The nanobody covers a stretch of β-strands and neighbouring loops on a calcium-binding protein from Actinomycetes, possibly one domain of a larger protein. This surface is rich in valine, leucine and isoleucine, with polar side chains and a short helical segment alongside.

Target sequence: MTSLSDAELDALVEQAIVDAYDEREQHAAFHALLEEHLIMPFQTSVLGVQVTVTKIDTSPGGEIVGICTRGKHRQAIGILSLPLPTPRPVGAEWIDAYRHWAC

Starting nanobody sequence: QVQLQESGGGLVQAGGSLRLSCTTSGFTFSNKTLSWFRQAPGEEREFVGAIHVMLEITDYADSVKGRFTISRDNAKNTFYLQMNSLKTEDTAVYYCAKVASLMNYRYASGANYWGQGTQVTVSS

In silico complex, binder last:
């Protein structure tokens, strides 16, 4: 598990948004990076129950969501609200950068 | 805008039952998780339980498990907390809240919107 410093997260954010000037474009930049680098599927937890993140998507408002499944149930959940497993999925640093930017 | 409003609180004898309602509006596409917390005088807000509607998952604090049940009406705008076998230690202001962080759903810091609260008083 790697914990990035604020300076390291700032650098990732700068890299992500270098050509993205408004909030909508910046969400899209992070979406593209997550699609490229985040390895799926991976496990997460909703209210203590294990569910699977199968892909990412964008909400109508531009928020990045994980598509979560549990048996027959399927739900889009904001990627920033989901706990990450240990070990973290490959590419999770871009979730950290997205969180840092959104805060 | 996200809005939450509790109702249904009151005075009830120990061993009795009470149902609280939480009317909601403005929940976003990506987060349909509601929680209940309670706060006794001089205490911090304590997790009671939570529900994720679409995944059909609930969780409860150990102190209320088996006695309290969270549900939703089919019209999607109201959540209920059914409280059975009430004890005097259940006396508190009860809050419904919209869960923002599934990492911290058992803590008040994991919620980003709160109702005004409704008082429940359990007499012996």
């Amino acid at each position: 598990m790697t914990s990035l410093s604020d300076a390291e997260l700032d650098a990732l954010v700068e890299q992500a948004i270098v050509d993205a000037y408004d909030e909508r474009e910046q969400h899209a930049a992070f979406h593209a990076l997550l699609e490229e680098h985040l390895i799926m599927p991976f496990q997460t937890s909703v209210l203590g129950v294990q569910v699977t993140v199968t892909k990412i998507d964008t909400s109508p408002g531009g928020e990045i969501v994980g598509i979560c499944t549990r048996g027959k149930h399927r739900q889009a959940i904001g990627i920033l609200s989901l706990p990450l497993p240990t070990p973290r999925p490959v590419g999770a640093e871009w979730i950290d950068a997205y969180r840092h930017w959104a805060c | 805008q996200v809005q939450l409003q509790e109702s249904g609180g009151g005075l009830v004898q120990a061993g009795g039952s009470l149902r609280l309602s939480c009317t909601t509006s403005g929940f976003t596409f990506s987060n349909k998780t509601l929680s209940w917390f309670r706060q006794a005088p001089g205490e911090e807000r304590e997790f009671v339980g939570a529900i994720h509607v679409m995944l059909e998952i609930t969780d409860y604090a150990d102190s209320v498990k088996g006695r309290f049940t969270i549900s939703r009406d089919n019209a999607k705008n109201t959540f209920y907390l059914q409280m059975n076998s009430l004890k005097t230690e259940d006396t508190a202001v009860y809050y419904c809240a919209k869960v923002a962080s599934l990492m911290n759903y058992r803590y008040a810091s994991g919620a980003n919107y709160w109702g005004q609260g409704t008082q429940v008083t359990v007499s012996s």

Numbering runs sequentially along each chain and follows no antibody scheme. At the start, the binder's CDR2 loop lies against target Val46, Leu47, Val49, Arg70, His73 and Gln75, while CDR3 reaches Ile77 and Ser81 to Pro83. All three CDRs touch target Leu47. Every structure and effect on binding here comes from a computed prediction, not a measurement.

Q: What does L55F do in the binder's CDR2?

A: Predicted affinity is far higher than for the starting design, and the edit is carried forward. Leu55 touches target Val46, His73 and Gln75, and its backbone hydrogen-bonds to Arg70. Phe55 keeps all of this and adds packing against Val51, Cys68, Thr69 and Arg70. Elsewhere, binder Leu102 gains a backbone hydrogen bond to target Ser81, and binder Glu56 leaves target His73. The larger, flat ring probably fills the space between these strand residues more completely.

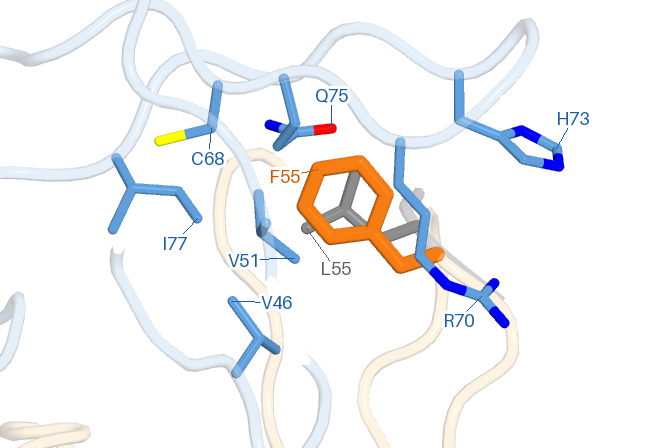
L55F is shown with the old side chain in gray, the new one in orange, and target residues including Val51, Cys68 and Arg70 in blue. These views use one predicted model apiece and draw its polar contacts as dashes; some don't hold up in repeat predictions, and the text doesn't count them.

Q: How does M103I fare in CDR3?

A: It ranks worse than the best design so far, so Met103 stays. Isoleucine still meets target Leu82 and Pro83 and rests against Ser81, but methionine's backbone-to-backbone hydrogen bond with Ser81 is gone. Binder Phe55 and Leu102 also lose hydrogen bonding and Thr33 leaves target Leu47, although binder Ser101 gains contact with Ser81. Branching close to the backbone may shift the loop.

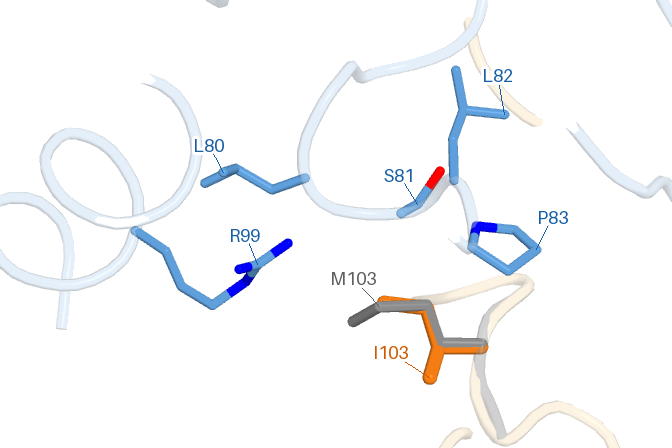
M103I is shown beside target Ser81, Leu82 and Pro83.

Q: What happens with D59Y in CDR2?

A: The edit is predicted to be very damaging and is dropped. Binder Asp59 lies against target Leu47, whereas the tyrosine variant cannot be placed reliably. With no dependable new contacts to compare, the cause stays open.

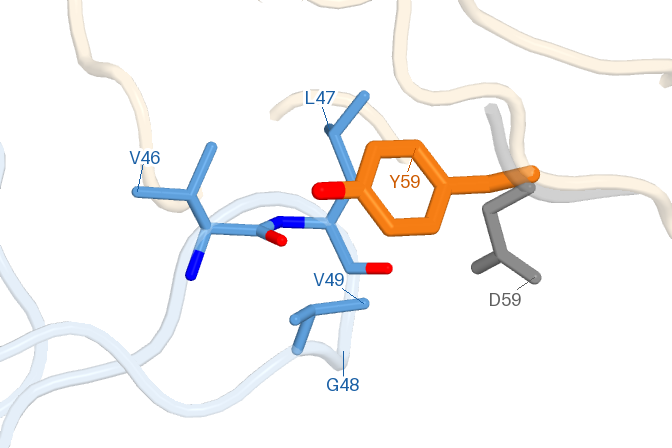
D59Y is overlaid on the earlier pose near target Leu47 and Gly48.

Q: What about F55V?

A: This variant comes out far behind in the prediction, and its position on the target is uncertain. Valine is hydrophobic but short, and probably cannot span target Val46, Val51 and Cys68 as the binder's ring does.

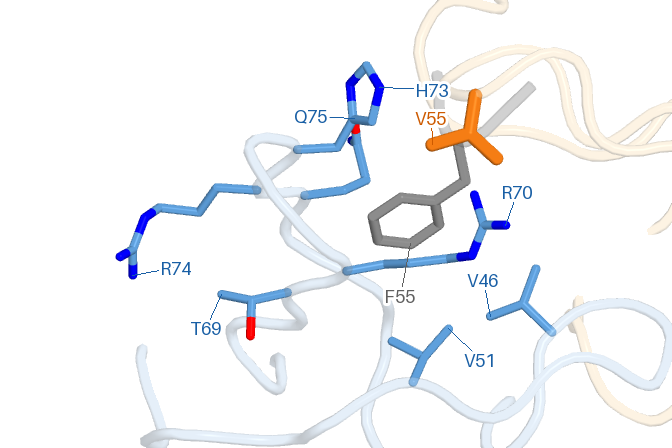
F55V is overlaid on the earlier pose among target Val46, Val51 and His73.

Q: And F55Q at the same position?

A: It ranks far worse than the Phe55 design, again without a dependable pose. Glutamine has more reach than valine, but its polar amide is likely a poor partner for the nonpolar target side chains around the ring.

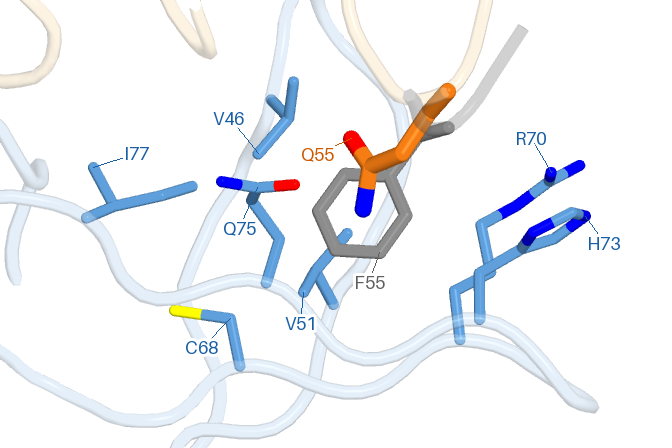
F55Q is overlaid on the earlier pose among target Val51, Cys68 and Gln75.

Q: What is the effect of Y105F in CDR3?

A: Predicted affinity is much lower, so Tyr105 is kept. The tyrosine rests on target Leu47, and the variant has no trustworthy placement. Only a hydroxyl is removed, which suggests that this group matters to the interface or the loop's shape, though the Leu47 contact does not show how.

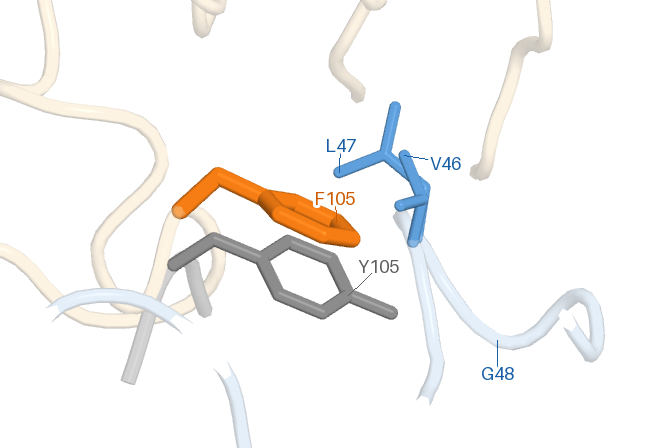
Y105F is overlaid on the earlier pose beside target Leu47 and Gly48.

Q: How does F55M compare?

A: It ranks lower, and Phe55 remains. Methionine keeps target Val51, His73 and Gln75 and the backbone hydrogen bond to Arg70, but gives up packing against Val46, Cys68, Thr69 and Arg70. Binder Glu56 regains target His73, and binder Tyr105 forms a hydrogen bond to the backbone of target Gly48. A slim, flexible chain seems to replace only part of the ring's surface.

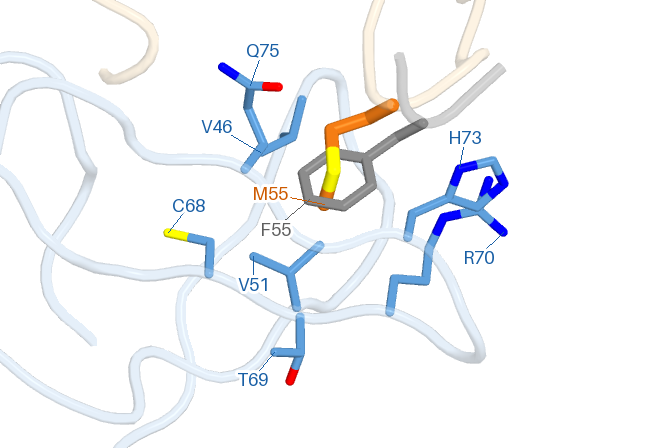
F55M is shown among target Val51, His73 and Gln75.

Q: What does N31L do in CDR1?

A: The variant falls far behind in the prediction and is set aside. Binder Asn31 hydrogen-bonds to the backbone of target Ala76, which a leucine side chain cannot do. That loss is a plausible cause, but the new pose is too uncertain to confirm it.

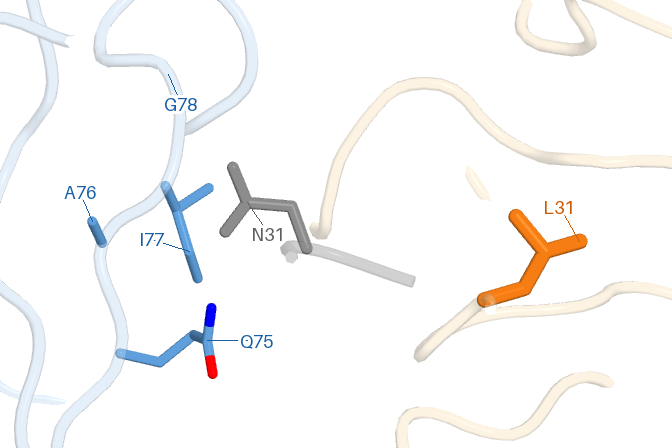
N31L is overlaid on the earlier pose near target Gln75 and Ala76.

Q: How does S101H fare in CDR3?

A: It is predicted to be strongly damaging. Binder Ser101 only grazes target Ser81, yet with histidine the complex has no well-defined arrangement. A small residue may be needed here to shape the loop or leave it room.

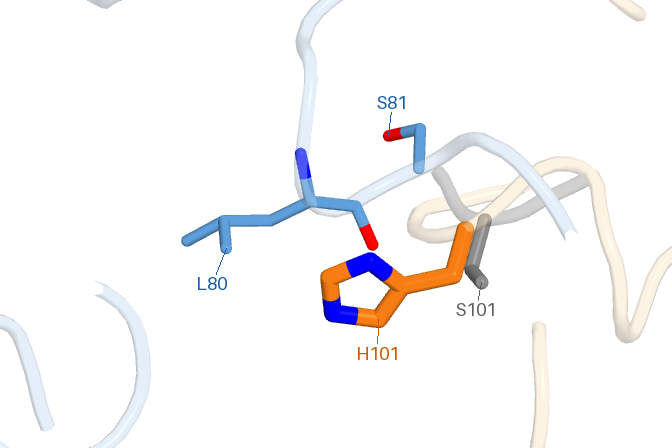
S101H is shown beside target Leu80 and Ser81.

Q: What about L102V, one residue along?

A: Predicted affinity is far lower, and no reliable pose emerges. Binder Leu102 reaches target Val46 and Ile77 while its backbone hydrogen-bonds with Ser81. Valine is shorter and branches earlier, so it may be unable to do both jobs.

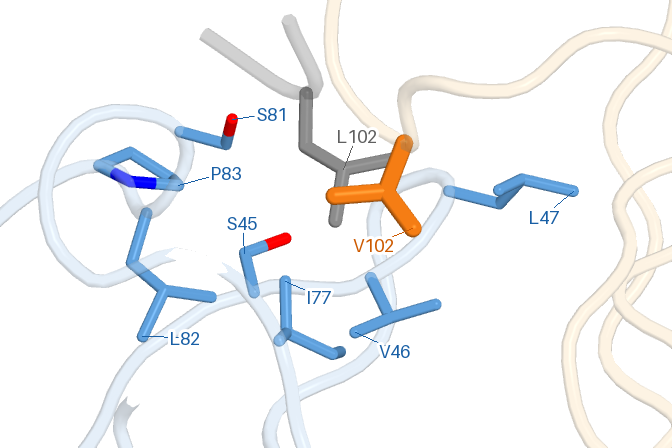
L102V is shown with target Val46, Ile77 and Ser81.

Q: What comes of D59L in CDR2?

A: It ranks far worse, so Asp59 stays. Leucine touches target Leu47 just as aspartate does, and the contacts do not explain the drop. Since tyrosine also fares badly, aspartate's charge or compact polar shape may matter.

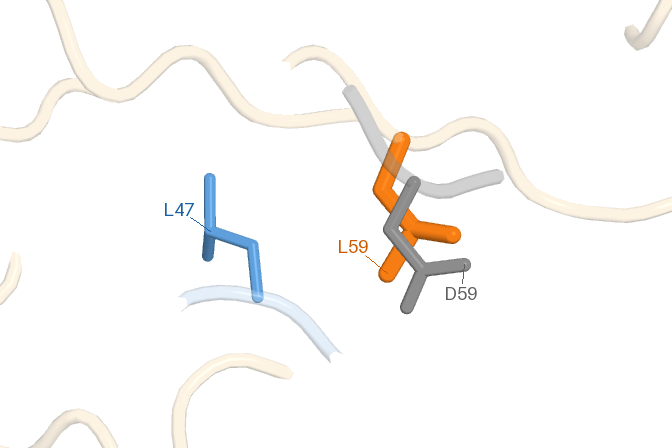
D59L is shown next to target Leu47.

Q: How does L102T compare in CDR3?

A: The variant comes out far behind in the prediction, with its placement unresolved. Threonine shares valine's short, branched shape and adds a hydroxyl, so it is probably a poor substitute for leucine against target Val46 and Ile77.

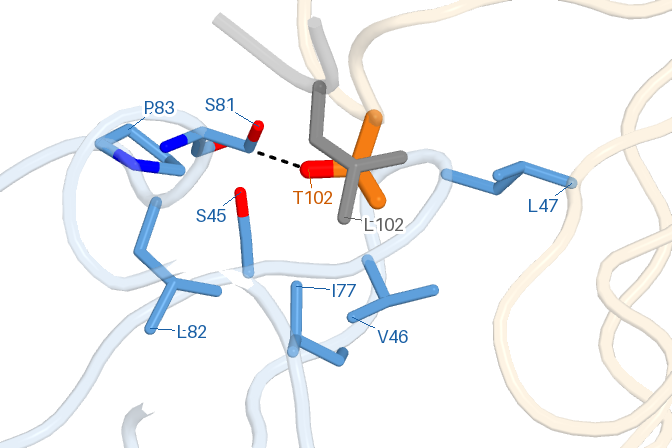
L102T is shown with target Val46, Ile77 and Ser81.

Q: What happens with S101F?

A: It ranks much lower and yields no settled pose. Serine's light touch on target Ser81 might look like room for more packing, but this nonpolar ring is poorly tolerated, as is histidine's polar one. Bulk is a likely shared cause.

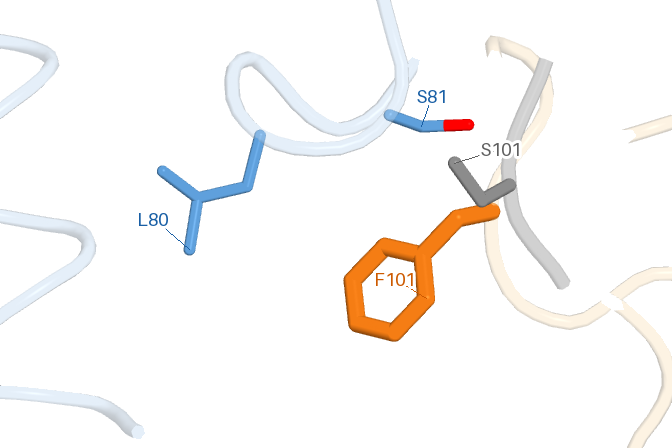
S101F is shown beside target Leu80 and Ser81.

Q: And S101R?

A: This edit is also predicted to be very damaging, leaving the binder's position in doubt. Arginine is flexible and charged, unlike phenylalanine, but all three replacements are much larger than serine. That points to a size limit near target Ser81, and binder Ser101 is retained.

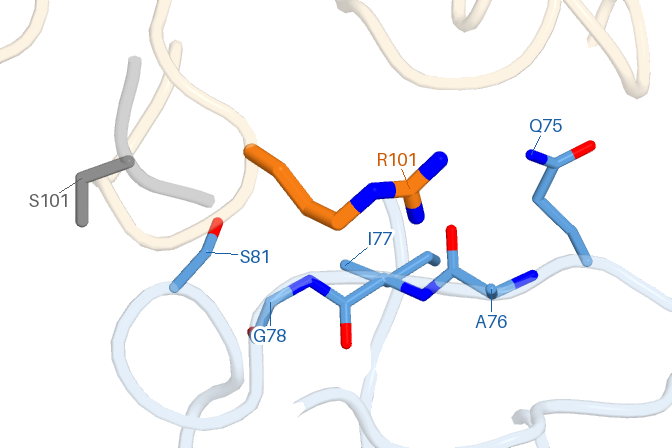
S101R is overlaid on the earlier pose near target Ile77, Gly78 and Ser81.

Q: What does K32N do in CDR1?

A: It is predicted to be advantageous and joins L55F in the best design so far. Lys32 has no consistent contact with the target, and Asn32 only brushes Gln75. However, the backbone of binder Asn31 and the side chain of binder His52 both gain hydrogen bonds to target Gln75. The benefit may be indirect, with a shorter, neutral residue letting its neighbours settle.

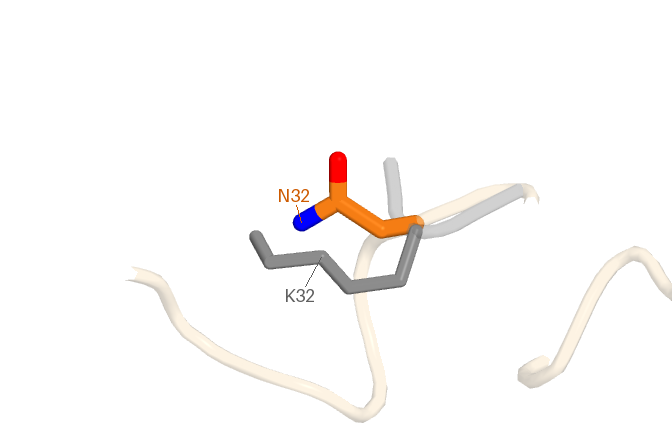
K32N is shown with no target residue close enough to be drawn.

Q: How does L102V fare with Asn32 in place?

A: It ranks far worse than the best design so far, and Leu102 stays. Valine touches target Ser81 but loses leucine's hydrogen bonds to it, along with the packing against Val46 and Ile77. Binder Asn31 and His52 lose their bonds to target Gln75, and binder Ala50 leaves target Leu47. Leucine's reach appears to help seat the wider interface.

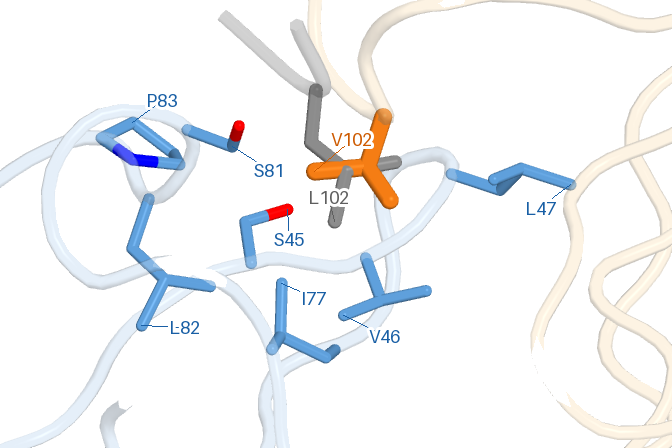
L102V is shown among target Val46, Leu47, Ile77 and Ser81.

Q: What is the effect of H52N in CDR2?

A: The variant comes out ahead in the prediction, and the edit is kept. Like histidine, Asn52 touches target Val46 and hydrogen-bonds to Gln75. It no longer meets Leu47, and binder Asn31 loses its backbone bond to target Gln75. The contacts alone do not explain the gain, though a smaller amide may make the same bond with less crowding.

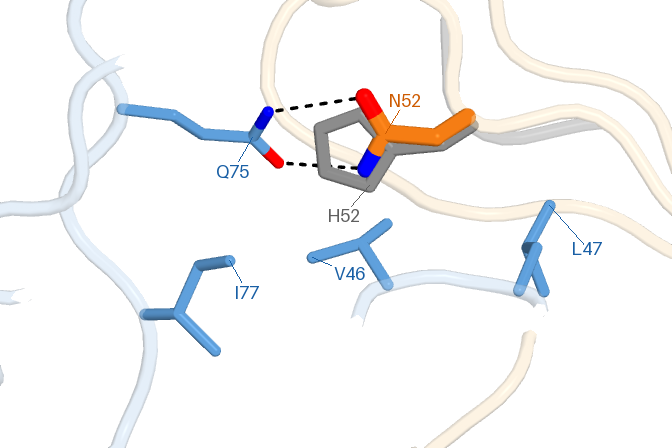
H52N is shown with target Val46, Leu47 and Gln75.

Q: Which design ranks best overall?

A: The one carrying K32N, H52N and L55F. It ranks far better than the start, and its interface is predicted with confidence.

Final sequence: QVQLQESGGGLVQAGGSLRLSCTTSGFTFSNNTLSWFRQAPGEEREFVGAINVMFEITDYADSVKGRFTISRDNAKNTFYLQMNSLKTEDTAVYYCAKVASLMNYRYASGANYWGQGTQVTVSS

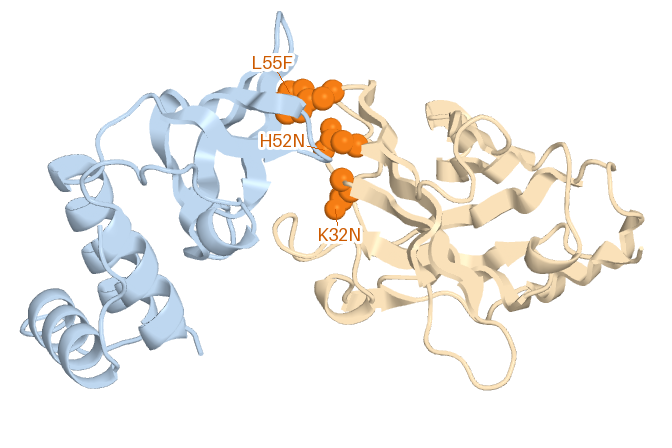
The whole final complex has the target in pale blue and the binder in pale orange, with the K32N, H52N and L55F side chains as orange spheres.

Q: What does this target want from a binder?

A: In CDR2, the predictions favor phenylalanine at binder position 55, against target Val46, Val51, Cys68 and their neighbours. Binder Met54 and Ile57 pack alongside, and a compact amide at 52 hydrogen-bonds to target Gln75. Binder Thr33, Ala50 and Tyr105 surround target Leu47. In CDR3, leucine at 102 reaches target Ile77 and methionine at 103 covers Leu82 and Pro83, while both backbones bond with Ser81.

Around this core, the predictions favor small polar binder residues: asparagine at 31 and 32, aspartate at 59 and serine at 101. They disfavor smaller or polar replacements for Phe55, β-branched residues at 102 or 103, bulk at 101, leucine at 31, leucine or tyrosine at 59, and removal of the Tyr105 hydroxyl.